# A minibinder against a Psychrobacter roadblock/LC7 protein

The target was a roadblock/LC7 domain-containing protein from Psychrobacter, possibly a single domain of it.

Target sequence: MQRLKNIFSGPMGVDKLSAVGSSILALVQALTNEAHLTGCRSVILDVQDGKIMISAVPNQHQPMIVIIVTKQQVLLGQIMYGMNKTINHLTELDQQYNNK

Starting binder, 77 residues: SLTIEELEEEIMELAKELILNGENMSEEERQEIVERRNELAEEVEELKAEAGEDEIYIFVALAFKGKWLLAPIPYFN

Computed backbone of the complex, before any changes:
């Protein structure tokens, strides 16, 4: 199991993860559109030593993507629950955005 | 010697500032906040590893002027 702390201590870790995650969502959305499906909600990556779930936040002001990284033994239902709660919190916070 | 909870509270306050006010900041101001958050997140990661609580990590990626910033946030029960 790769330790999750290397995400921040790697040579290009944080910026690369964000950029790659955004690109993956865009590519998957293009794929689902070719299959005549709309509204791609999330992408789940199940790898040997962990899981990654990537989802866009459906919000009005600050564009946001949530990325959850877990050890492999974490159940998919736990990850989906955490994603849903996180999106709800971020959506509520985005509503506090003071626009003119 | 802040606790995990105290560190995560500070991390969340920095994330809120980026989410609510980030587009009105300069790139340098956002980067200072990101650097502070990265320092705190590294400390939290070390403490969680010692406590056996390092199974789930959540990050929010924020886009400002074509650049992405990654900000860890606490897992909510």
């Amino acid at each position: 199991m790769q330790r999750l702390k290397n995400i921040f201590s790697g040579p290009m870790g944080v910026d690369k993860l964000s950029a790659v995650g955004s690109s993956i969502l865009a590519l998957v959305q293009a794929l689902t559109n070719e299959a005549h499906l709309t509204g791609c909600r999330s992408v789940i990556l199940d790898v040997q030593d962990g899981k990654i779930m990537i989802s866009a936040v459906p919000n009005q002001h600050q564009p946001m993507i949530v990325i959850i990284v877990t050890k492999q033994q974490v159940l998919l239902g736990q990850i989906m629950y955490g994603m849903n709660k996180t999106i709800n919190h971020l959506t509520e916070l985005d509503q506090q955005y003071n626009n003119k | 010697s802040l606790t995990i909870e105290e560190l995560e509270e500070e991390i969340m306050e920095l994330a809120k500032e980026l989410i609510l006010n980030g587009e009105n900041m300069s790139e340098e101001e956002r980067q200072e906040i990101v650097e502070r958050r990265n320092e705190l997140a590294e400390e939290v990661e070390e403490l969680k590893a010692e406590a056996g609580e390092d199974e789930i990590y959540i990050f929010v990626a924020l886009a400002f002027k074509g650049k992405w910033l990654l900000a860890p946030i606490p897992y909510f029960n």

The binder's first strand ran along the target's Ile65–Val69 strand, joined by backbone hydrogen bonds. On one side, its second helix and second strand met target Phe8 and nearby helical residues. On the other, its first helix and tail met the helix bearing target Leu93.

All structures and effects on binding here were computed from a model of the interface, not measured. Each step modified the baseline, the best design up to then. Substituted residues are always the binder's, and their contact partners the target's.

## The paired strand and flanking helices

Step 1 made Lys16→Glu/Tyr57→Phe. Lys16 had rested against target Leu93, while Tyr57 touched Leu4 and paired with the Val69 backbone. Predicted affinity rose, and both substitutions entered the baseline. The contacts stayed the same, leaving it unclear whether the reversed charge or the missing hydroxyl mattered.

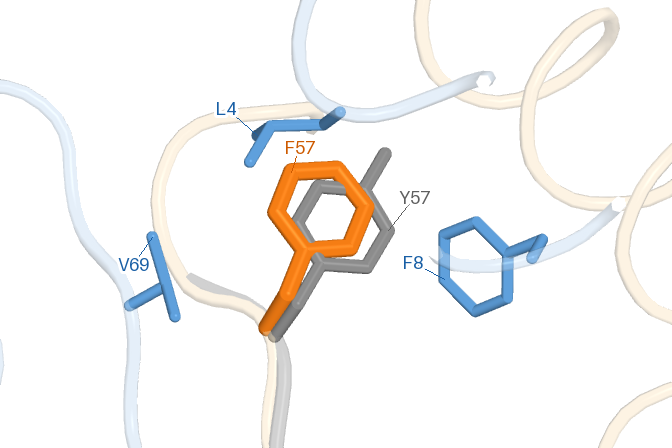
Tyr57→Phe near target Leu4, Phe8 and Val69, with the old side chain gray, the new one orange and target residues blue. Each close-up shows one of several predicted models, with close polar atoms joined by dashes; the text counts only contacts that most of the models share.

Step 2 tried Ile56→Lys/Phe57→His/Leu69→Val. Ile56 had contacted target Thr70, Val74 and Gln78, Phe57 lay against Leu4, and Leu69 grazed Ser18. Predicted affinity fell. Lys56 lost Gln78, and His57 kept its backbone pairing but lost Leu4, suggesting that polar side chains covered these patches less well.

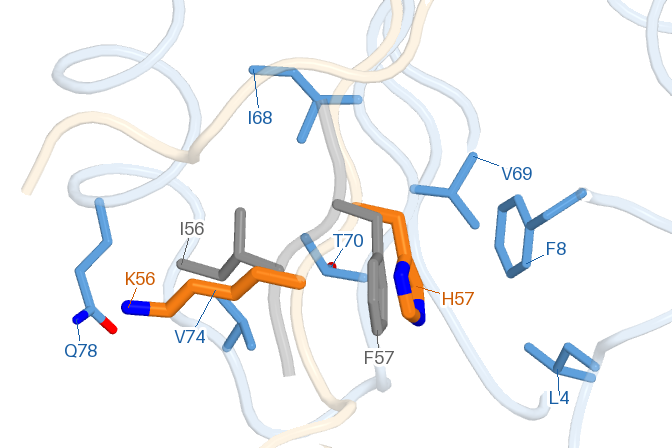
Ile56→Lys/Phe57→His near target Leu4, Val69, Thr70, Val74 and Gln78.

In step 3, Glu16→Arg/Glu45→Asp/Phe64→His replaced residues touching target Leu93, Leu4 and Lys5, and Gln62, respectively. Glu45 had also hydrogen-bonded to the Lys5 backbone. Predicted affinity dropped sharply. The model could not place the binder reliably, so no contacts were available to assign blame.

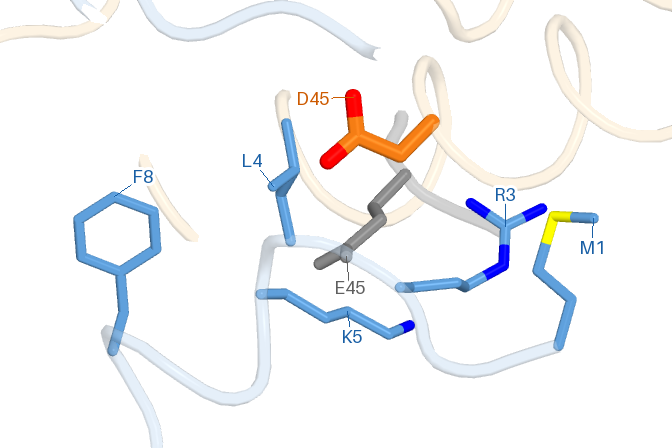
Glu45→Asp near target Arg3, Leu4 and Lys5.

Step 4 introduced Phe59→Trp/Phe64→Tyr. Phe59 had nestled among target Ile7, Phe8 and Val69, and Phe64 against Gln62. A large fall in predicted affinity followed. Trp59 lost Ile7 and Tyr64 only brushed Gln62. The indole may have been too bulky for its nonpolar site, though neither substitution was tested alone.

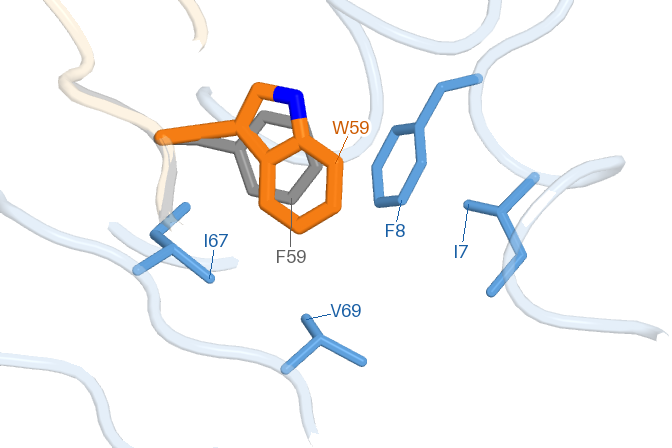
Phe59→Trp near target Ile7, Phe8, Ile67 and Val69.

Step 5 was Ala63→Lys alone, at a position skimming target Gln62 and Pro63. Predicted affinity rose, and Lys63 was kept. Lysine made equally little contact, and binder Ile19 lost touch with Gln62, so the contacts did not explain the gain.

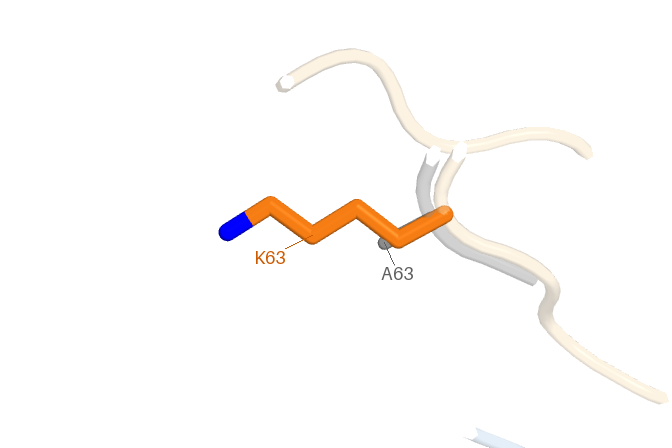
Ala63→Lys, with no target residue close enough to be drawn.

## The tail, first helix and strands

Step 6 paired Glu16→Arg/Tyr75→Phe, at residues contacting target Leu93 and Gly82, respectively. The result was lower predicted affinity. Arg16 added a hydrogen bond to Gln96 and Phe75 reached Ile68, but binder Phe59 lost Val69 and binder Asn21 lost its bond to Asn98. Those losses elsewhere may have outweighed the gains.

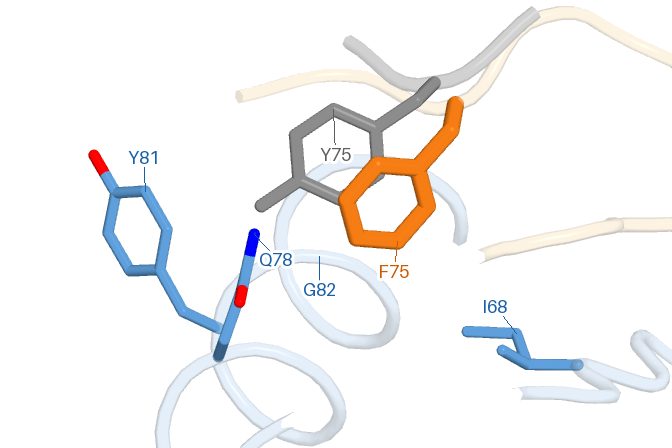
Tyr75→Phe near target Ile68, Gln78, Tyr81 and Gly82.

Step 7 combined Leu20→Tyr/Leu70→His/Asn77→Glu. Leu20 had touched target Leu93 and Gln96, Leu70 had touched Phe8 and Leu17, and Asn77 made a backbone hydrogen bond to Lys85. Predicted affinity fell steeply. Tyr20 reached Asp94 and Tyr97, while Glu77 lost the Lys85 bond. His70 traded its nonpolar partners for contacts that included hydrogen bonds to Ser18 and the Val14 backbone, plausibly a poor exchange at a greasy site.

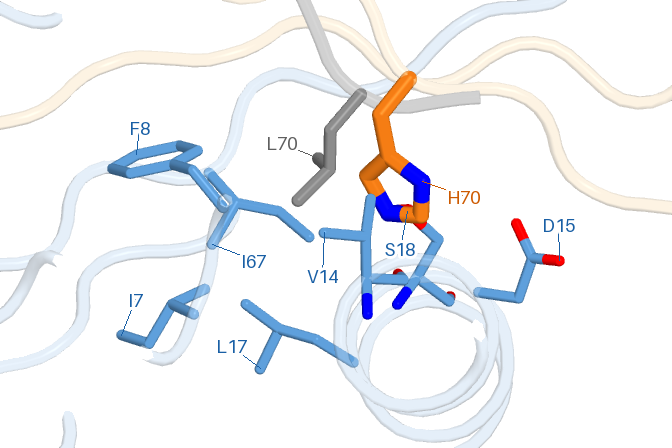
Leu70→His near target Phe8, Val14, Asp15, Leu17 and Ser18.

Step 8 made Ile19→Glu/Glu55→Asp/Ile58→Pro. Ile19 had lain against target Met64 and Leu93, Glu55 against Lys71 and Val74, and Ile58 against Ile68. Predicted affinity plunged, and no trustworthy binding arrangement emerged. Proline lacks a backbone NH and could have disrupted the strand, while Glu19 may have put a charge on a nonpolar patch.

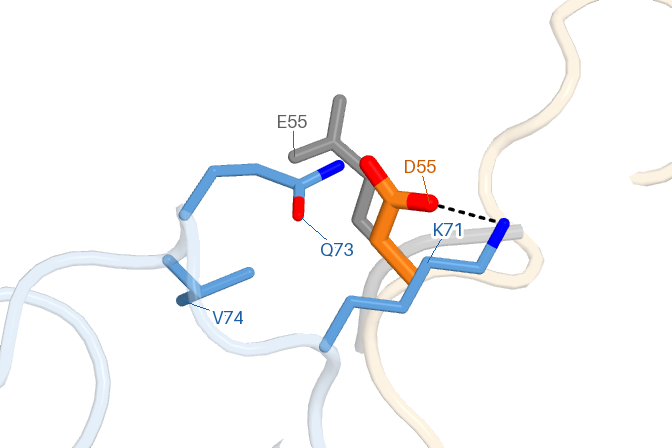
Glu55→Asp near target Lys71, Gln73 and Val74.

## The second strand and the loops

Step 9 tested Trp68→Arg by itself. The tryptophan had covered target Ser18, Ala19, Ser22 and Ile65. Predicted affinity declined. Arginine retained only Ser18 and Ala19, probably because a slender, charged chain could not replace the broad ring.

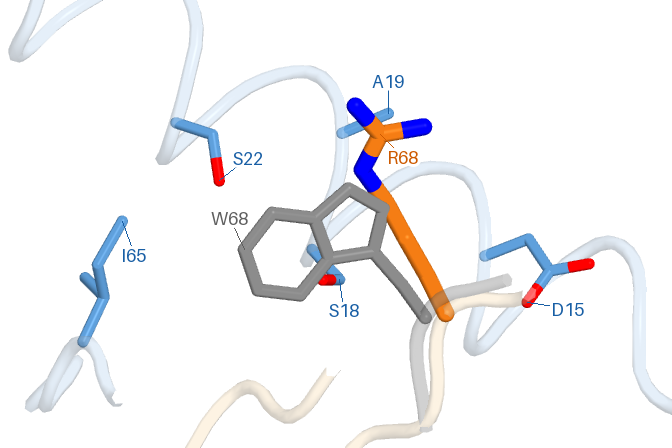
Trp68→Arg near target Ser18, Ala19, Ser22 and Ile65.

Step 10 used Glu55→Gly/Trp68→Arg, with Glu55 touching target Lys71 and Val74 and Trp68 seated as before. This time predicted affinity fell a long way. Arg68 again lost Ser22 and Ile65, and Gly55 kept only the backbone bond to Lys71. Removing the glutamate side chain likely deepened the loss.

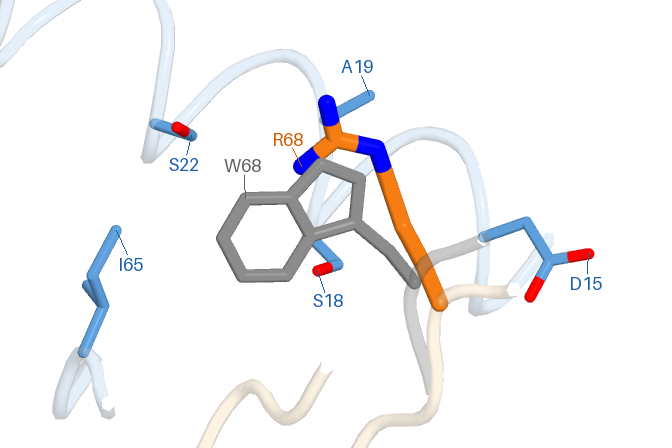
Trp68→Arg near target Asp15, Ser18, Ser22 and Ile65.

Step 11 brought Leu20→Val/Phe76→Pro. Leu20 had contacted target Leu93 and Gln96, and Phe76 had contacted His89. Predicted affinity increased, and both were carried forward. Val20 gave up Leu93 but formed a backbone hydrogen bond with Asn98, and Pro76 settled against Gly82 and Lys85. Binder Met12 took over His89, and binder Tyr75 bonded to the Gln78 backbone. Together, the smaller residues seemed to let helix and tail sit more closely.

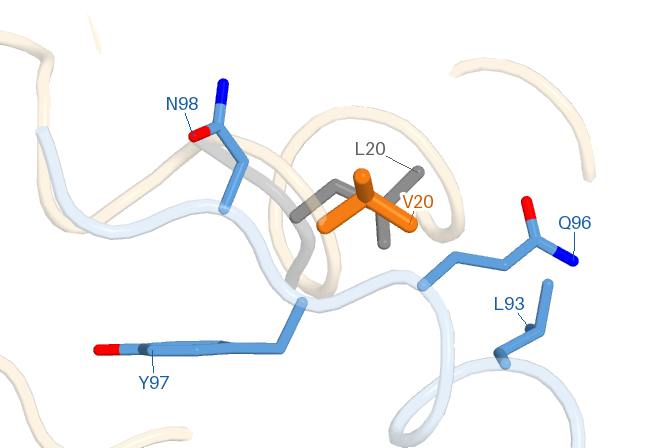
Leu20→Val near target Leu93, Gln96, Tyr97 and Asn98.

Step 12 tried Ile19→Val/Trp68→Arg/Tyr75→Phe. Ile19 had touched target Met64 and Leu93, Trp68 its patch around Ser22 and Ile65, and Tyr75 both Gln78 and Gly82. Predicted affinity was much lower. Val19 lost Leu93, Arg68 lost Ser22 and Ile65, and Phe75 gained Ile68 but lost the Gln78 hydrogen bond. These losses probably added up.

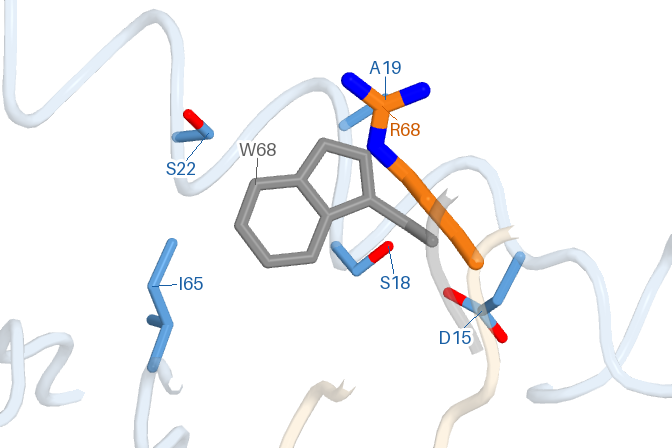
Trp68→Arg near target Ser18, Ala19, Ser22 and Ile65.

## The interface rim and strand contacts

Step 13 made Ala49→Glu/Asp54→Gly. Ala49 had no consistent partner, whereas Asp54 formed a salt bridge with target Lys71. Predicted affinity went down. Glu49 made a salt bridge with Arg3, and Gly54 hardly reached Lys71. One ion pair had replaced another, which did not by itself explain the fall.

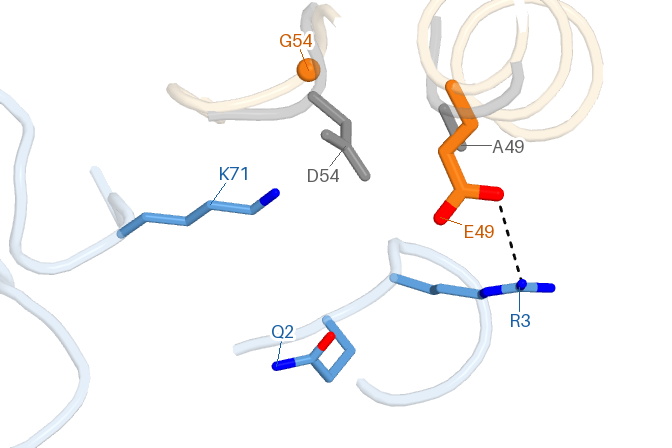
Ala49→Glu/Asp54→Gly near target Gln2, Arg3 and Lys71.

Step 14 combined Glu16→Arg/Asp54→Gly/Leu62→Met. The old residues had engaged target Leu93, Lys71 and Met64, respectively. Predicted affinity rose, making this the baseline. Arg16 kept Leu93 and bonded to Gln96, flexible Met62 reached Gln62 as well as Met64, and Gly54 had no lasting contact. Arg16 and Gly54 had each appeared in designs that fared worse, so Met62 or the combination may have been responsible.

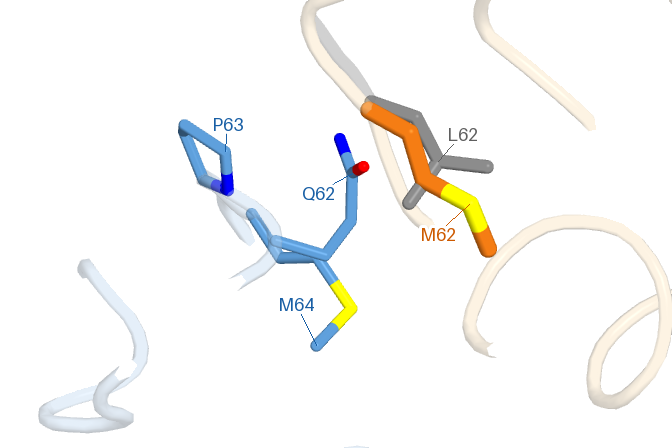
Leu62→Met near target Gln62, Pro63 and Met64.

Step 15 paired Ala49→Glu/Trp68→Arg. Ala49 still lacked a steady partner, and Trp68 touched target Ser18, Ser22 and Ile65. Predicted affinity fell markedly. Glu49 again bridged to Arg3, apparently too little to offset Arg68's loss of Ser22 and Ile65 and binder Met62's loss of Met64.

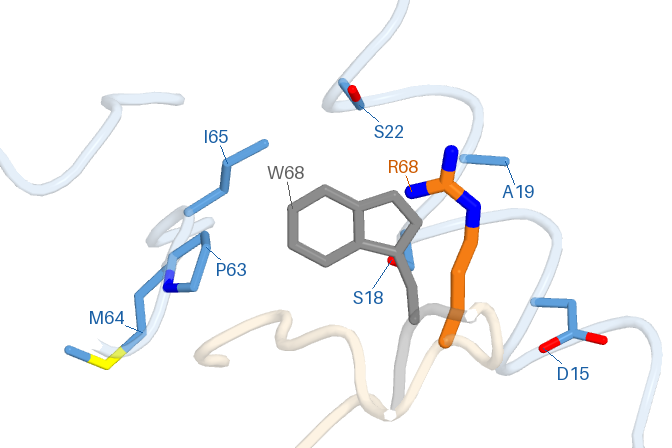
Trp68→Arg near target Ser18, Ser22, Met64 and Ile65.

Step 16 introduced Glu42→Gln/Ala61→Leu. Glu42 had grazed target Leu4, and Ala61 paired with the Ile65 backbone. The drop in predicted affinity was large. Gln42 touched Arg3, Leu61 added contacts with Ser18, Ile65 and Ile67, and binder Glu45 lost Leu4. Leucine may have crowded the paired strands, though its effect was not isolated.

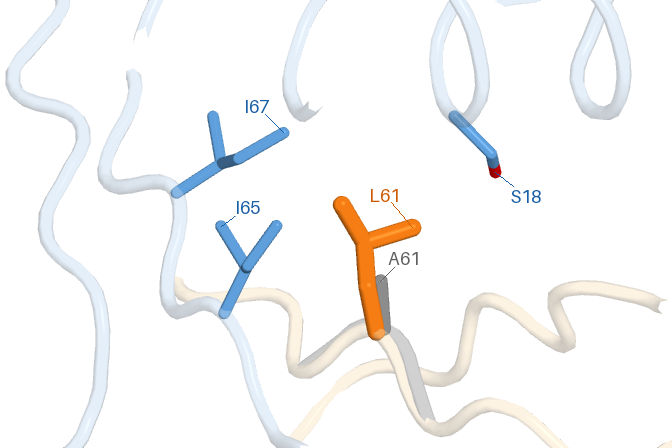
Ala61→Leu near target Ser18, Ile65 and Ile67.

## What the target wants

The best design came from step 14, with a confidently modelled interface and far higher predicted affinity than the start. It carried Arg16, Val20, Gly54, Phe57, Met62, Lys63 and Pro76.

Final binder: SLTIEELEEEIMELARELIVNGENMSEEERQEIVERRNELAEEVEELKAEAGEGEIFIFVAMKFKGKWLLAPIPYPN

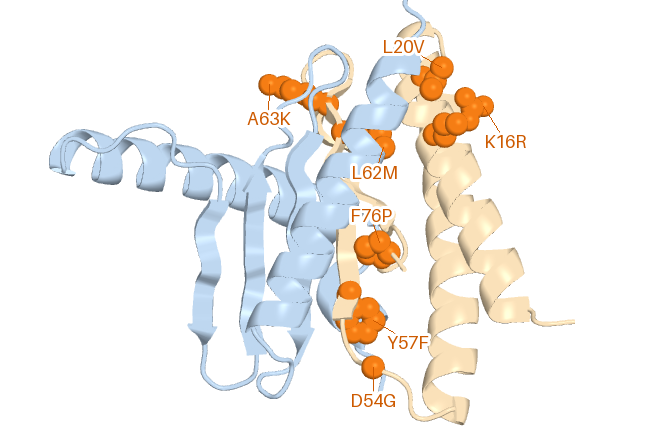
The whole final complex, with the target pale blue, the binder pale orange and side chains that differ from the start as orange spheres.

The predictions favored an intact strand pairing through binder positions 57, 59 and 61, surrounded by well-fitted nonpolar side chains. Phe57, Phe59 and Leu70 covered the target's Leu4, Ile7, Phe8 and Leu17, while Ile56 and Ile58 met Val74 and Ile68. Position 61 appeared best kept small. The clearest preference was for the broad ring of Trp68 over target Ser22 and Ile65, as every design with arginine there fared worse.

Toward the edges, the predictions favored binder Ile19 and Met62 against target Met64, the compact pair Val20 and Pro76, Tyr75 with its hydroxyl, and Lys63. Arg16 and Gly54 appeared acceptable in the right company.

Changes to avoid, judging mostly from combined substitutions, were polar or charged residues on nonpolar patches, proline within the paired strand, and extra bulk at positions 59 and 61. Added hydrogen bonds or salt bridges alone were no reliable sign of higher predicted affinity.